# Mutating an antibody Fv against a PqqD family protein

A tryptophan on one helix of the target, a PqqD family protein from Streptomycetaceae, met both chains of the starting antibody. Beside it lay a hydrophobic patch and a surface rich in glycine and alanine.

Target sequence: MREDEEMWTRVRPVSGVTGSVGAGGTLELRRDATGARWTGGASAAAMWIALQQHGWRLDATAIDLGRAWGMDPLLVRVALGRWVDELLEQGVVEDASEPCLRNNPPGGLSEQS

Starting Fv: VH: QVQLVQSGAEVKKPGASVKVSCKAFGYTFTDYLMHWVRQAPGQGLEWVGWIDAEDGETNYAQKFQGRVTMTRDTSISTAYMELSRLRSDDTAVYYCARLSYDTNFLHRDAYWGQGTMVTVSS VL: DIQMTQSPSSVSASVGDRVTIACRASQSVIFDLNWYQQRPGKAPQLLIYAASKLKSGVPSRFSGSGSGTDFTLTINSLQPEDFATYYCQQDFSSPYTFGGGTKLEIK

Predicted structure:
């Protein structure tokens, strides 16, 4: 995705990546197969949890965090996008902005709601 | 009221060890991490590590790995930091601190002990 | 490890002045950036957490801004009690490193 034309709208964790919130509210991400680890503080933990709660959609996540944090949601969206870019580069998450070419997207089943 | 009270000043020779205590009052000791931070005379603040008062899990700055040991005694709400193989550049004020973090940024409080001066000299 | 660089290392200013202190992280800490004030002979005291949130009881002349790698502490209308050393600290990833400090001297 291109930042100046179209920003990430949705991501998903790469298969085999798990996250947990540890002591002091910190985030730990781990790739199960390799044991590779990434860590983050309270902002990262909150972003990860909120992404999961909002179906990994960046705009909805930023709105919710902006409300919860008492921060401008546009500022939160920028910070979230930058962190997600890093996660994409590190192979922790992958782009899920469009229905993929897998032929059977979840939305195509129409049974989820 | 939250209060952290540290043990008194120590004078040590190079190669010795020092153990600083930090007694907690006014809160549930096992609910929080205890951080240790030091400050050499005329210098800035340096994070040493933390201990989870509940289960004793620790996390140390790499610089201190192998020389620092943090422990706690939950029966007396006291955290300890032991630094071994002391050098003259370990001369510093050592602080314990309870730093409260949450993922919602609603409130954050920081409580610091009064500091313990550790002097390492021949 | 994340290195925190503060500038300037010292400032001399008059009562009523506006002072700005900068803090740069060697990699993104998102909003996980705290500001502490330390007066001579005292333990540090938290002023600002999460880059911009004022700790309860801190005067509104203190403000923080920034995200990612670049952060600013601003003191508006400097008061005599504000002379101290100011430190930024990231709590994004262990070790939770501090900046080198900025000594504020009031004329």
């Amino acid at each position: 995705m291109r930042e100046d034309e179209e920003m990430w709208t949705r991501v998903r964790p790469v298969s085999g990546v798990t996250g947990s919130v540890g002591a002091g509210g910190t985030l730990e991400l781990r790739r199960d197969a390799t044991g590779a680890r990434w860590t983050g503080g309270a902002s990262a933990a909150a972003m990860w949890i909120a992404l999961q709660q909002h179906g990994w959609r960046l705009d909805a996540t930023a709105i919710d965090l902006g409300r919860a944090w008492g921060m401008d949601p546009l500022l939160v969206r920028v910070a979230l996008g930058r962190w997600v870019d890093e996660l994409l580069e590190q192979g922790v998450v992958e782009d899920a902005s469009e229905p993929c070419l897998r032929n059977n997207p979840p939305g195509g089943l129409s049974e989820q709601s | 009221q939250v209060q952290l009270v540290q043990s008194g000043a120590e004078v040590k020779k190079p190669g010795a060890s020092v153990k600083v205590s930090c007694k907690a009052f006014g809160y549930t000791f096992t609910d929080y991490l205890m951080h240790w931070v030091r400050q050499a005379p005329g210098q800035g603040l340096e994070w040493v590590g933390w201990i989870d008062a509940e289960d004793g899990e620790t996390n140390y700055a790499q610089k201190f790995q192998g020389r620092v040991t943090m422990t706690r005694d939950t029966s007396i709400s006291t955290a300890y930091m032991e630094l071994s193989r002391l050098r003259s550049d370990d001369t510093a004020v050592y602080y314990c601190a309870r730093l409260s973090y949450d993922t919602n940024f609603l409130h954050r409080d920081a409580y610091w002990g009064q500091g313990t001066m550790v002097t390492v000299s021949s | 490890d994340i290195q925190m660089t503060q500038s300037p290392s010292s400032v001399s200013a008059s009562v009523g002045d506006r002072v700005t202190i900068a803090c740069r992280a060697s990699q993104s800490v998102i909003f996980d950036l705290n500001w502490y004030q330390q007066r001579p002979g005292k333990a540090p005291q938290l002023l600002i957490y999460a880059a911009s949130k004022l700790k309860s009881g801190v005067p509104s002349r203190f403000s923080g801004s920034g995200s990612g790698t670049d952060f600013t502490l601003t003191i508006n209308s400097l008061q005599p009690e504000d002379f101290a050393t100011y430190y930024c600290q990231q709590d994004f990833s262990s070790p939770y490193t501090f900046g080198g400090g900025t000594k504020l001297e009031i004329k």

Every structure and every effect on binding came from a model that predicted the complex and judged its interface; nothing was measured. Numbering ran sequentially along each chain.

At the start, light-chain Ile30 and Phe31 lay against the target's helices, and light-chain Asp32 hydrogen-bonded to target Ala42 and Ser43. Light-chain Lys53 and heavy-chain Thr103 hydrogen-bonded to the tryptophan, target Trp69. Each trial was built on and compared with the best design so far, called the reference.

## Trial 1: heavy-chain W50I + light-chain K53L

This pair was predicted to bind far worse, and the model could not place it reliably. Light-chain Lys53, in CDR-L2, had touched target Met71 and donated a hydrogen bond to the Trp69 backbone, which a leucine side chain cannot do. Heavy-chain Trp50 had no steady contact but may have supported neighbouring loops.

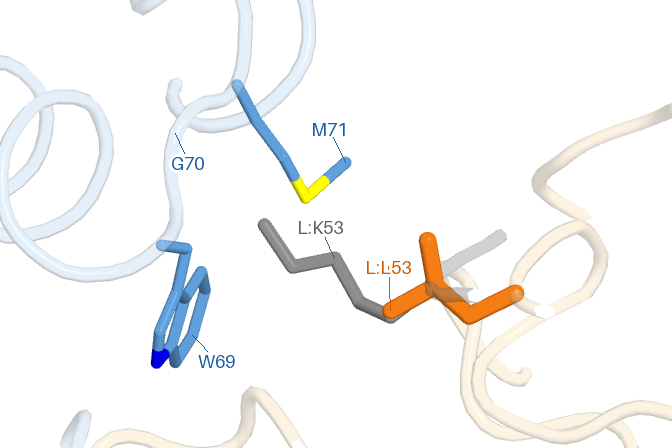
Light-chain K53L near target Trp69, Gly70 and Met71, with the old side chain gray, the new one orange and the target blue. Only one of the repeated predictions is pictured each time, with dashes for its possible hydrogen bonds; some don't hold up in repeat predictions, and the text doesn't count them.

## Trial 2: heavy-chain Y101G + light-chain I30L

The variant was a better predicted binder and became the reference. In CDR-L1, Leu30 kept isoleucine's contacts with target Ser43, Ala44, Met47 and Trp83, while heavy-chain position 101 only grazed target Gly24 before and after. Leucine may have fitted the hydrophobic patch better, but the contacts did not show which mutation helped.

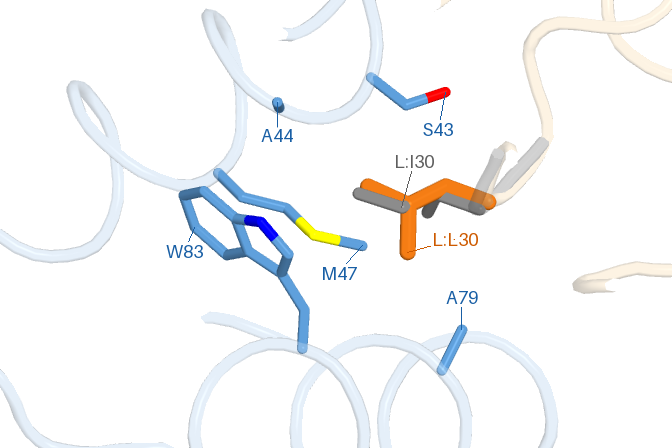
Light-chain I30L beside target Ser43, Ala44, Met47 and Trp83.

## Trial 3: heavy-chain T103A+D109M

By the model, this design was less likely to bind. In CDR-H3, Thr103 had rested on target Ala42 and Ala46 and made a backbone hydrogen bond to Trp69, whereas Ala103 merely brushed target Gly25. Heavy-chain position 109 had no steady contact either way, so losing threonine seemed the likelier cause.

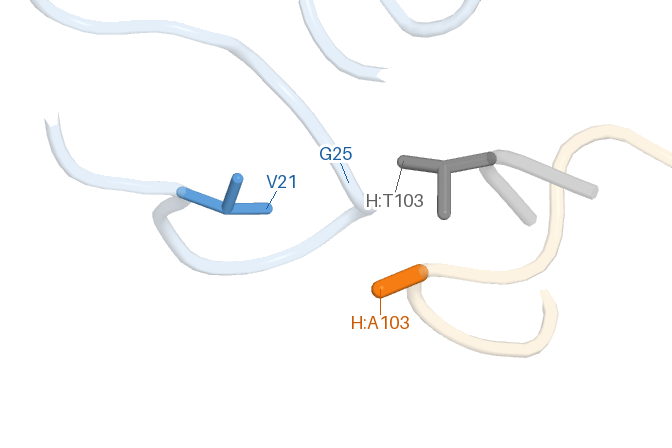
Heavy-chain T103A near target Val21 and Gly25, with the old binder overlaid on the new pose.

## Trial 4: light-chain K53R+D91S+F92G+Y96W

Predicted binding was about unchanged, so the reference stayed. Light-chain Arg53 preserved the bond to target Trp69. In CDR-L3, Gly92 lost the packing against target Gly40 but kept the backbone-to-backbone bond with Gly41, which needs no side chain. Light-chain positions 91 and 96 remained marginal.

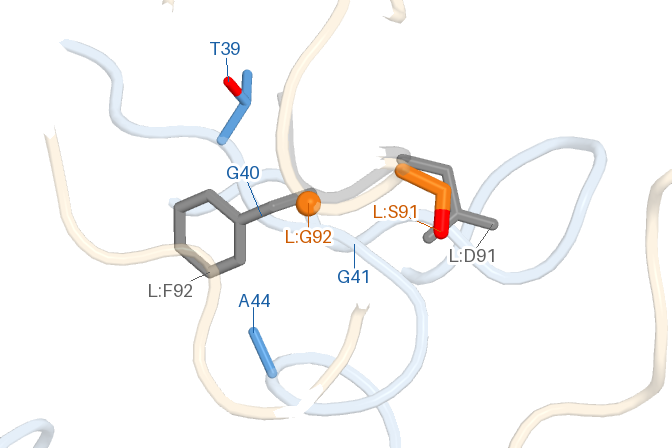
Light-chain F92G+D91S beside target Thr39, Gly40 and Gly41.

## Trial 5: heavy-chain L99E+H107Y

These mutations were expected to give a stronger binder and were carried forward. Neither CDR-H3 position held a steady target contact before or after, so the contacts did not explain the gain. An effect on loop shape was one possibility.

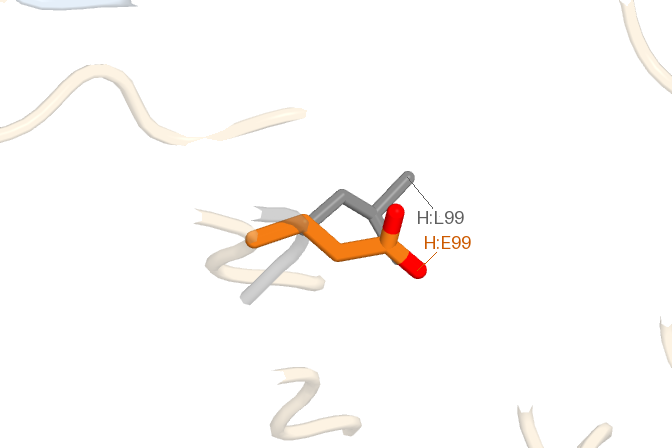
Heavy-chain L99E, with no target residue near enough to draw.

## Trial 6: heavy-chain T103Y + light-chain F31R+D32N+S52T

The result was a far poorer predicted binder, with no dependable pose. Light-chain Phe31 had nestled among target Trp69, Met71, Leu75 and Ala79, a nonpolar setting probably ill suited to arginine. Light-chain D32N removed a negative charge from the start of the target helix carrying Ser43, where exposed backbone amides typically welcome one. Heavy-chain Tyr103 may also have crowded target Ala46.

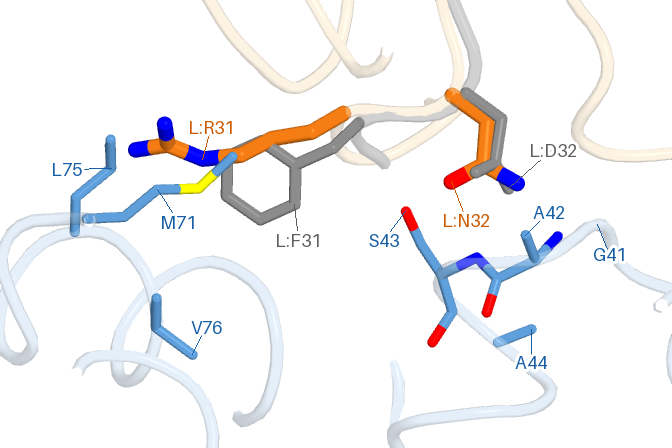
Light-chain F31R+D32N overlaid on the reference pose, near target Ala42, Ser43, Met71 and Leu75.

## Trial 7: light-chain S52K+K53N

The model rated this CDR-L2 pair far less likely to bind and found no convincing placement. Light-chain Ser52 had only skimmed target Met71, while Lys53 had both packed against and bonded to target Trp69. Asparagine may have been too short to reach, and a lysine next door apparently did not compensate.

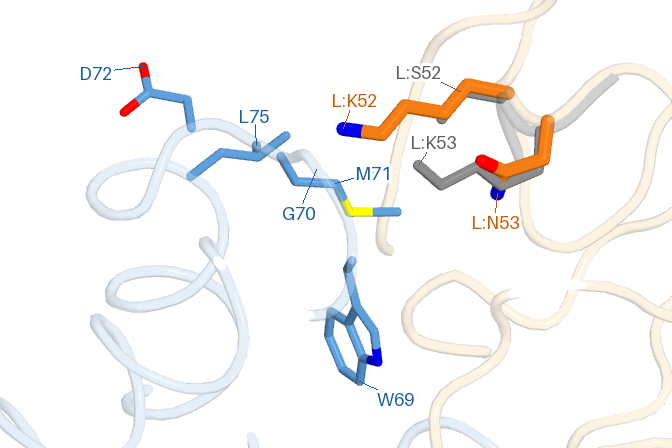
Light-chain S52K+K53N overlaid on the reference pose, near target Trp69, Met71 and Asp72.

## Trial 8: light-chain F31W+K53D

A much weaker binder was expected, and its pose was uncertain. Unlike lysine, light-chain Asp53 could not donate a hydrogen bond to the target Trp69 carbonyl. Light-chain Trp31 stayed aromatic but may have been too bulky for the space between the target's helices.

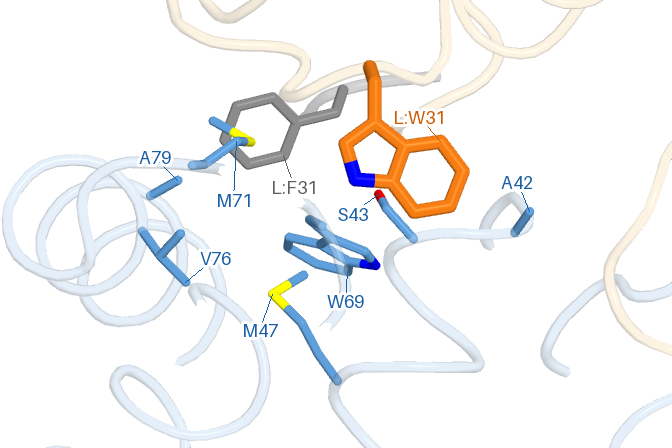
Light-chain F31W among target Ser43, Met47, Trp69 and Met71.

## Trial 9: heavy-chain T103E + light-chain L30G+F92S+Y96T

This set was predicted to bind far worse and yielded no reliable complex. Light-chain L30G removed the side chain covering target Met47 and Trp83, and F92S removed the ring on target Gly40. Heavy-chain T103E put a charge where threonine had met target Ala46. Since trial 4 had tolerated losing that ring, Gly30 and Glu103 in the binder were likelier causes.

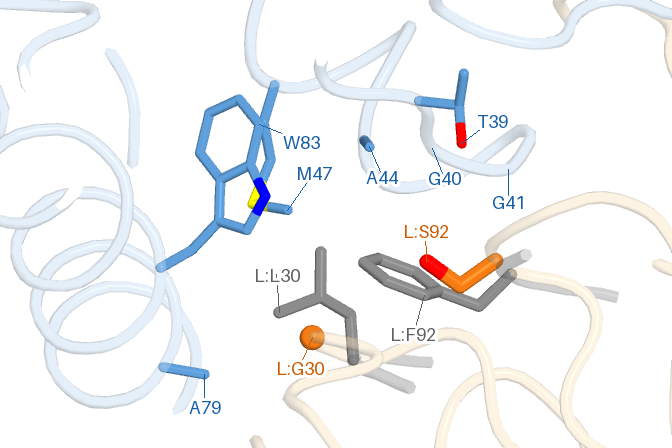
Light-chain L30G+F92S near target Gly40, Gly41, Met47 and Trp83.

## Trial 10: heavy-chain G101Y+T103N+N104Q + light-chain S94D

By the model, this variant was more likely to bind, and it became the reference. Its CDR-H3 contacts were rearranged. The restored heavy-chain Tyr101 and the new Asn103 both hydrogen-bonded to the backbone of target Gly25, a residue with no side chain to obstruct them. Heavy-chain Gln104 took over the backbone bond to target Trp69, and heavy-chain Leu106 replaced its neighbour Phe105 against target Ser43 and Trp69, also reaching Ala42. Light-chain Asp94 made no steady contact. The gain probably came from the loop, though no mutation was isolated.

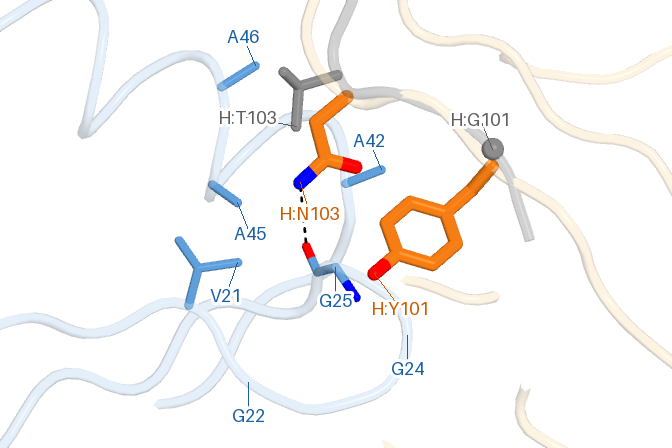
Heavy-chain G101Y+T103N beside target Gly24, Gly25 and Ala42.

## Trial 11: heavy-chain D55N + light-chain D91S

The pair made a poorer predicted binder. Heavy-chain position 55, in CDR-H2, still had no steady contact, and light-chain position 91 still grazed target Gly41. Elsewhere, heavy-chain Asn103 lost its hold on target Gly25 and Ala42. That indirect loss may have outweighed new CDR-H3 packing against target Ala46 and Ala68.

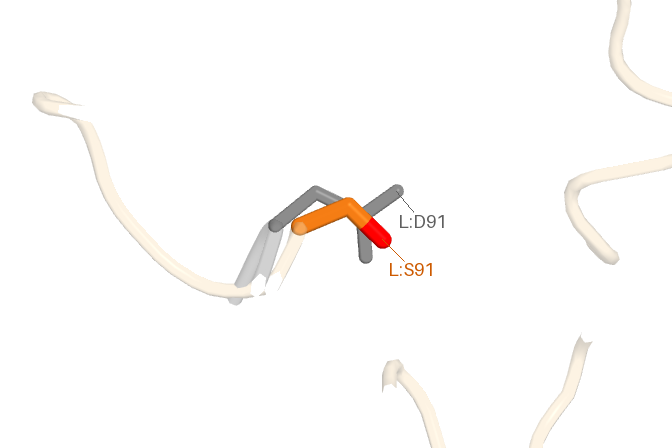
Light-chain D91S, with no target residue near enough to draw.

## Trial 12: heavy-chain N103Q+L106N

Binding was predicted to be far worse. Heavy-chain Gln103 gave up target Gly25 and took the Trp69 backbone bond from heavy-chain Gln104. The polar heavy-chain Asn106 left target Ala42, Ser43 and Trp69, and heavy-chain Phe105 returned to the latter two. Heavy-chain Trp50 also lost a contact with target Ala23. The loop seemed to have slipped back toward its earlier arrangement.

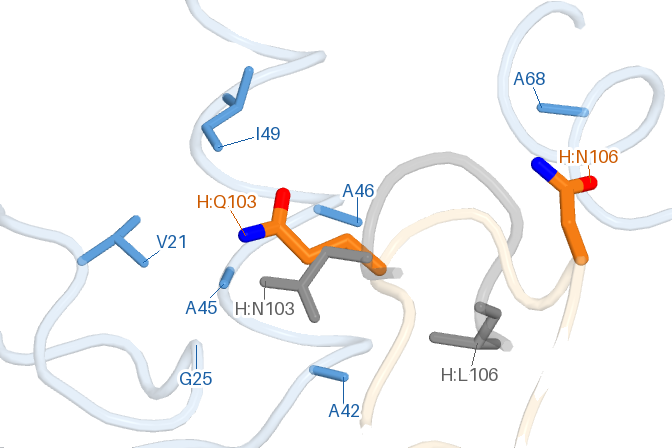
Heavy-chain N103Q+L106N near target Gly25, Ala42 and Ala68.

## Trial 13: light-chain D91N+F92Q

The model found this design about as likely to bind, and the reference was kept. Light-chain Gln92 retained both the Gly40 packing and the Gly41 backbone bond on the target, and added a side-chain bond to Gly41. Light-chain Asn91 stayed peripheral, while light-chain Phe31 stopped packing against target Ser43. The extra hydrogen bond brought no evident net benefit.

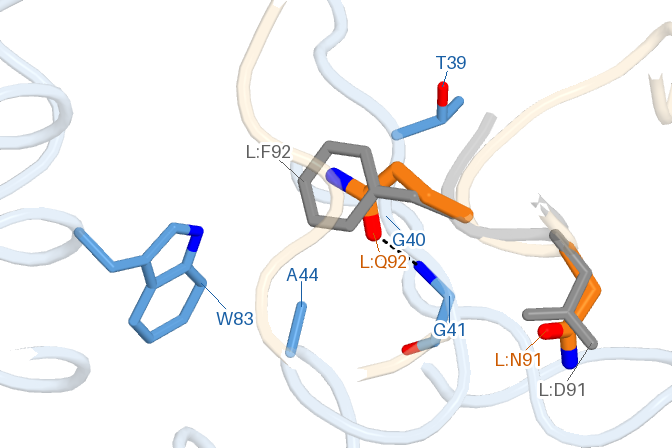
Light-chain D91N+F92Q beside target Thr39, Gly40 and Gly41.

## Trial 14: heavy-chain W50M + light-chain D32E+K53L+S93T

This combination was expected to be a far weaker binder and could not be placed with confidence. Light-chain Glu32 kept its charge, but its extra length may have spoiled the bonds to target Ala42 and Ser43. Also gone were the light-chain lysine that bonded to target Trp69 and the heavy-chain tryptophan that met target Ala23.

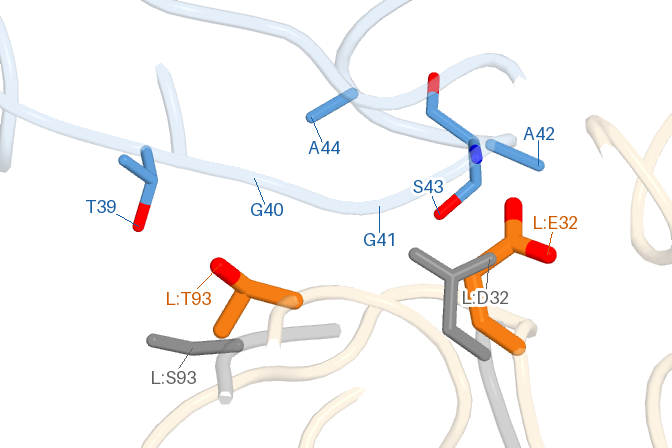
Light-chain D32E+S93T overlaid on the reference pose, near target Thr39, Ala42 and Ser43.

## Trial 15: heavy-chain L33I + light-chain L30Q+F31V+Y96H

A far poorer predicted binder resulted, without a settled pose. Light-chain Leu30 and Phe31 had together covered target Met47, Trp69, Met71, Leu75, Val76, Ala79 and Trp83. Polar glutamine and small valine probably covered that patch poorly. In CDR-H1, L33I may also have disturbed packing against target Ala23 and Gly24.

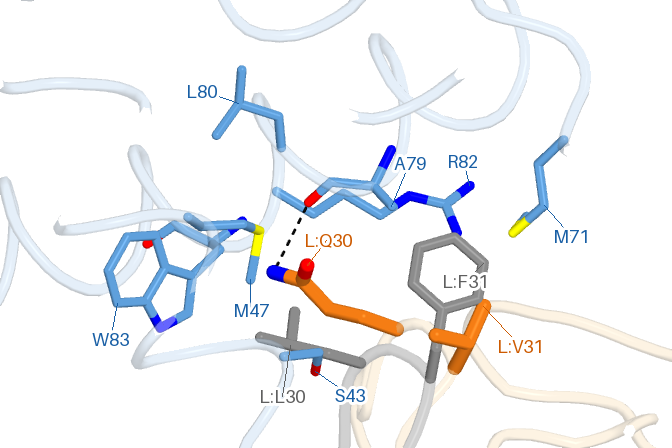
Light-chain L30Q+F31V near target Met47, Met71, Ala79 and Trp83.

## Trial 16: heavy-chain D52W + light-chain F31N

By the model, this variant was much less likely to bind, and its placement was unresolved. Light-chain Asn31 offered a small amide where a ring had filled the hydrophobic patch, a plausible cause. Added bulk at heavy-chain position 52, which had just brushed target Ala23, could also have contributed.

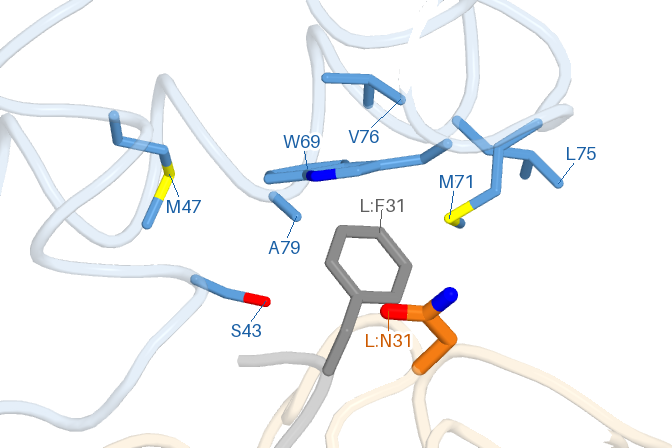
Light-chain F31N among target Met47, Trp69, Met71 and Val76.

## The resulting design: heavy-chain L99E+T103N+N104Q+H107Y + light-chain I30L

The trial 10 design was the best overall. It was predicted to bind far better than the start, and its modelled interface was confident.

Final Fv: VH: QVQLVQSGAEVKKPGASVKVSCKAFGYTFTDYLMHWVRQAPGQGLEWVGWIDAEDGETNYAQKFQGRVTMTRDTSISTAYMELSRLRSDDTAVYYCARESYDNQFLYRDAYWGQGTMVTVSS VL: DIQMTQSPSSVSASVGDRVTIACRASQSVLFDLNWYQQRPGKAPQLLIYAASKLKSGVPSRFSGSGSGTDFTLTINSLQPEDFATYYCQQDFSDPYTFGGGTKLEIK

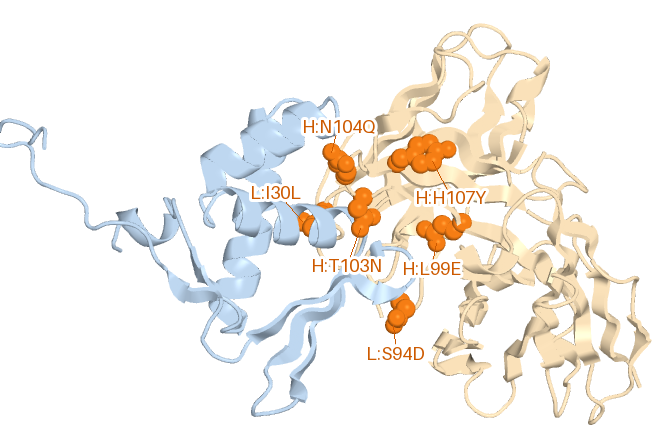
The final complex, with the target pale blue, the binder pale orange and side chains that differ from the start as orange spheres.

## What the predictions favored

On the light chain, the predictions favored leucine at 30 and phenylalanine at 31 for the hydrophobic patch, and aspartate at 32 for target Ala42 and Ser43. Position 53 suited a long, positive donor, lysine or arginine, for the target Trp69 backbone. Light-chain position 92 bonded through its backbone and tolerated glycine or glutamine.

On the heavy chain, they favored Tyr101 and Asn103 as donors to the target Gly25 backbone, a backbone bond from position 104 to target Trp69, and nonpolar Leu106 against that same tryptophan. Heavy-chain Leu33 and Trp50 covered target Ala23, while the heavy-chain pair Glu99 and Tyr107 helped without steady contact.

The changes to avoid were glycine or glutamine at light-chain 30, replacement of light-chain Phe31 or Asp32 even by close relatives, loss of the positive charge at light-chain 53, and a longer heavy-chain 103 combined with a polar 106. Every trial combined mutations, so each single-position preference remained an inference.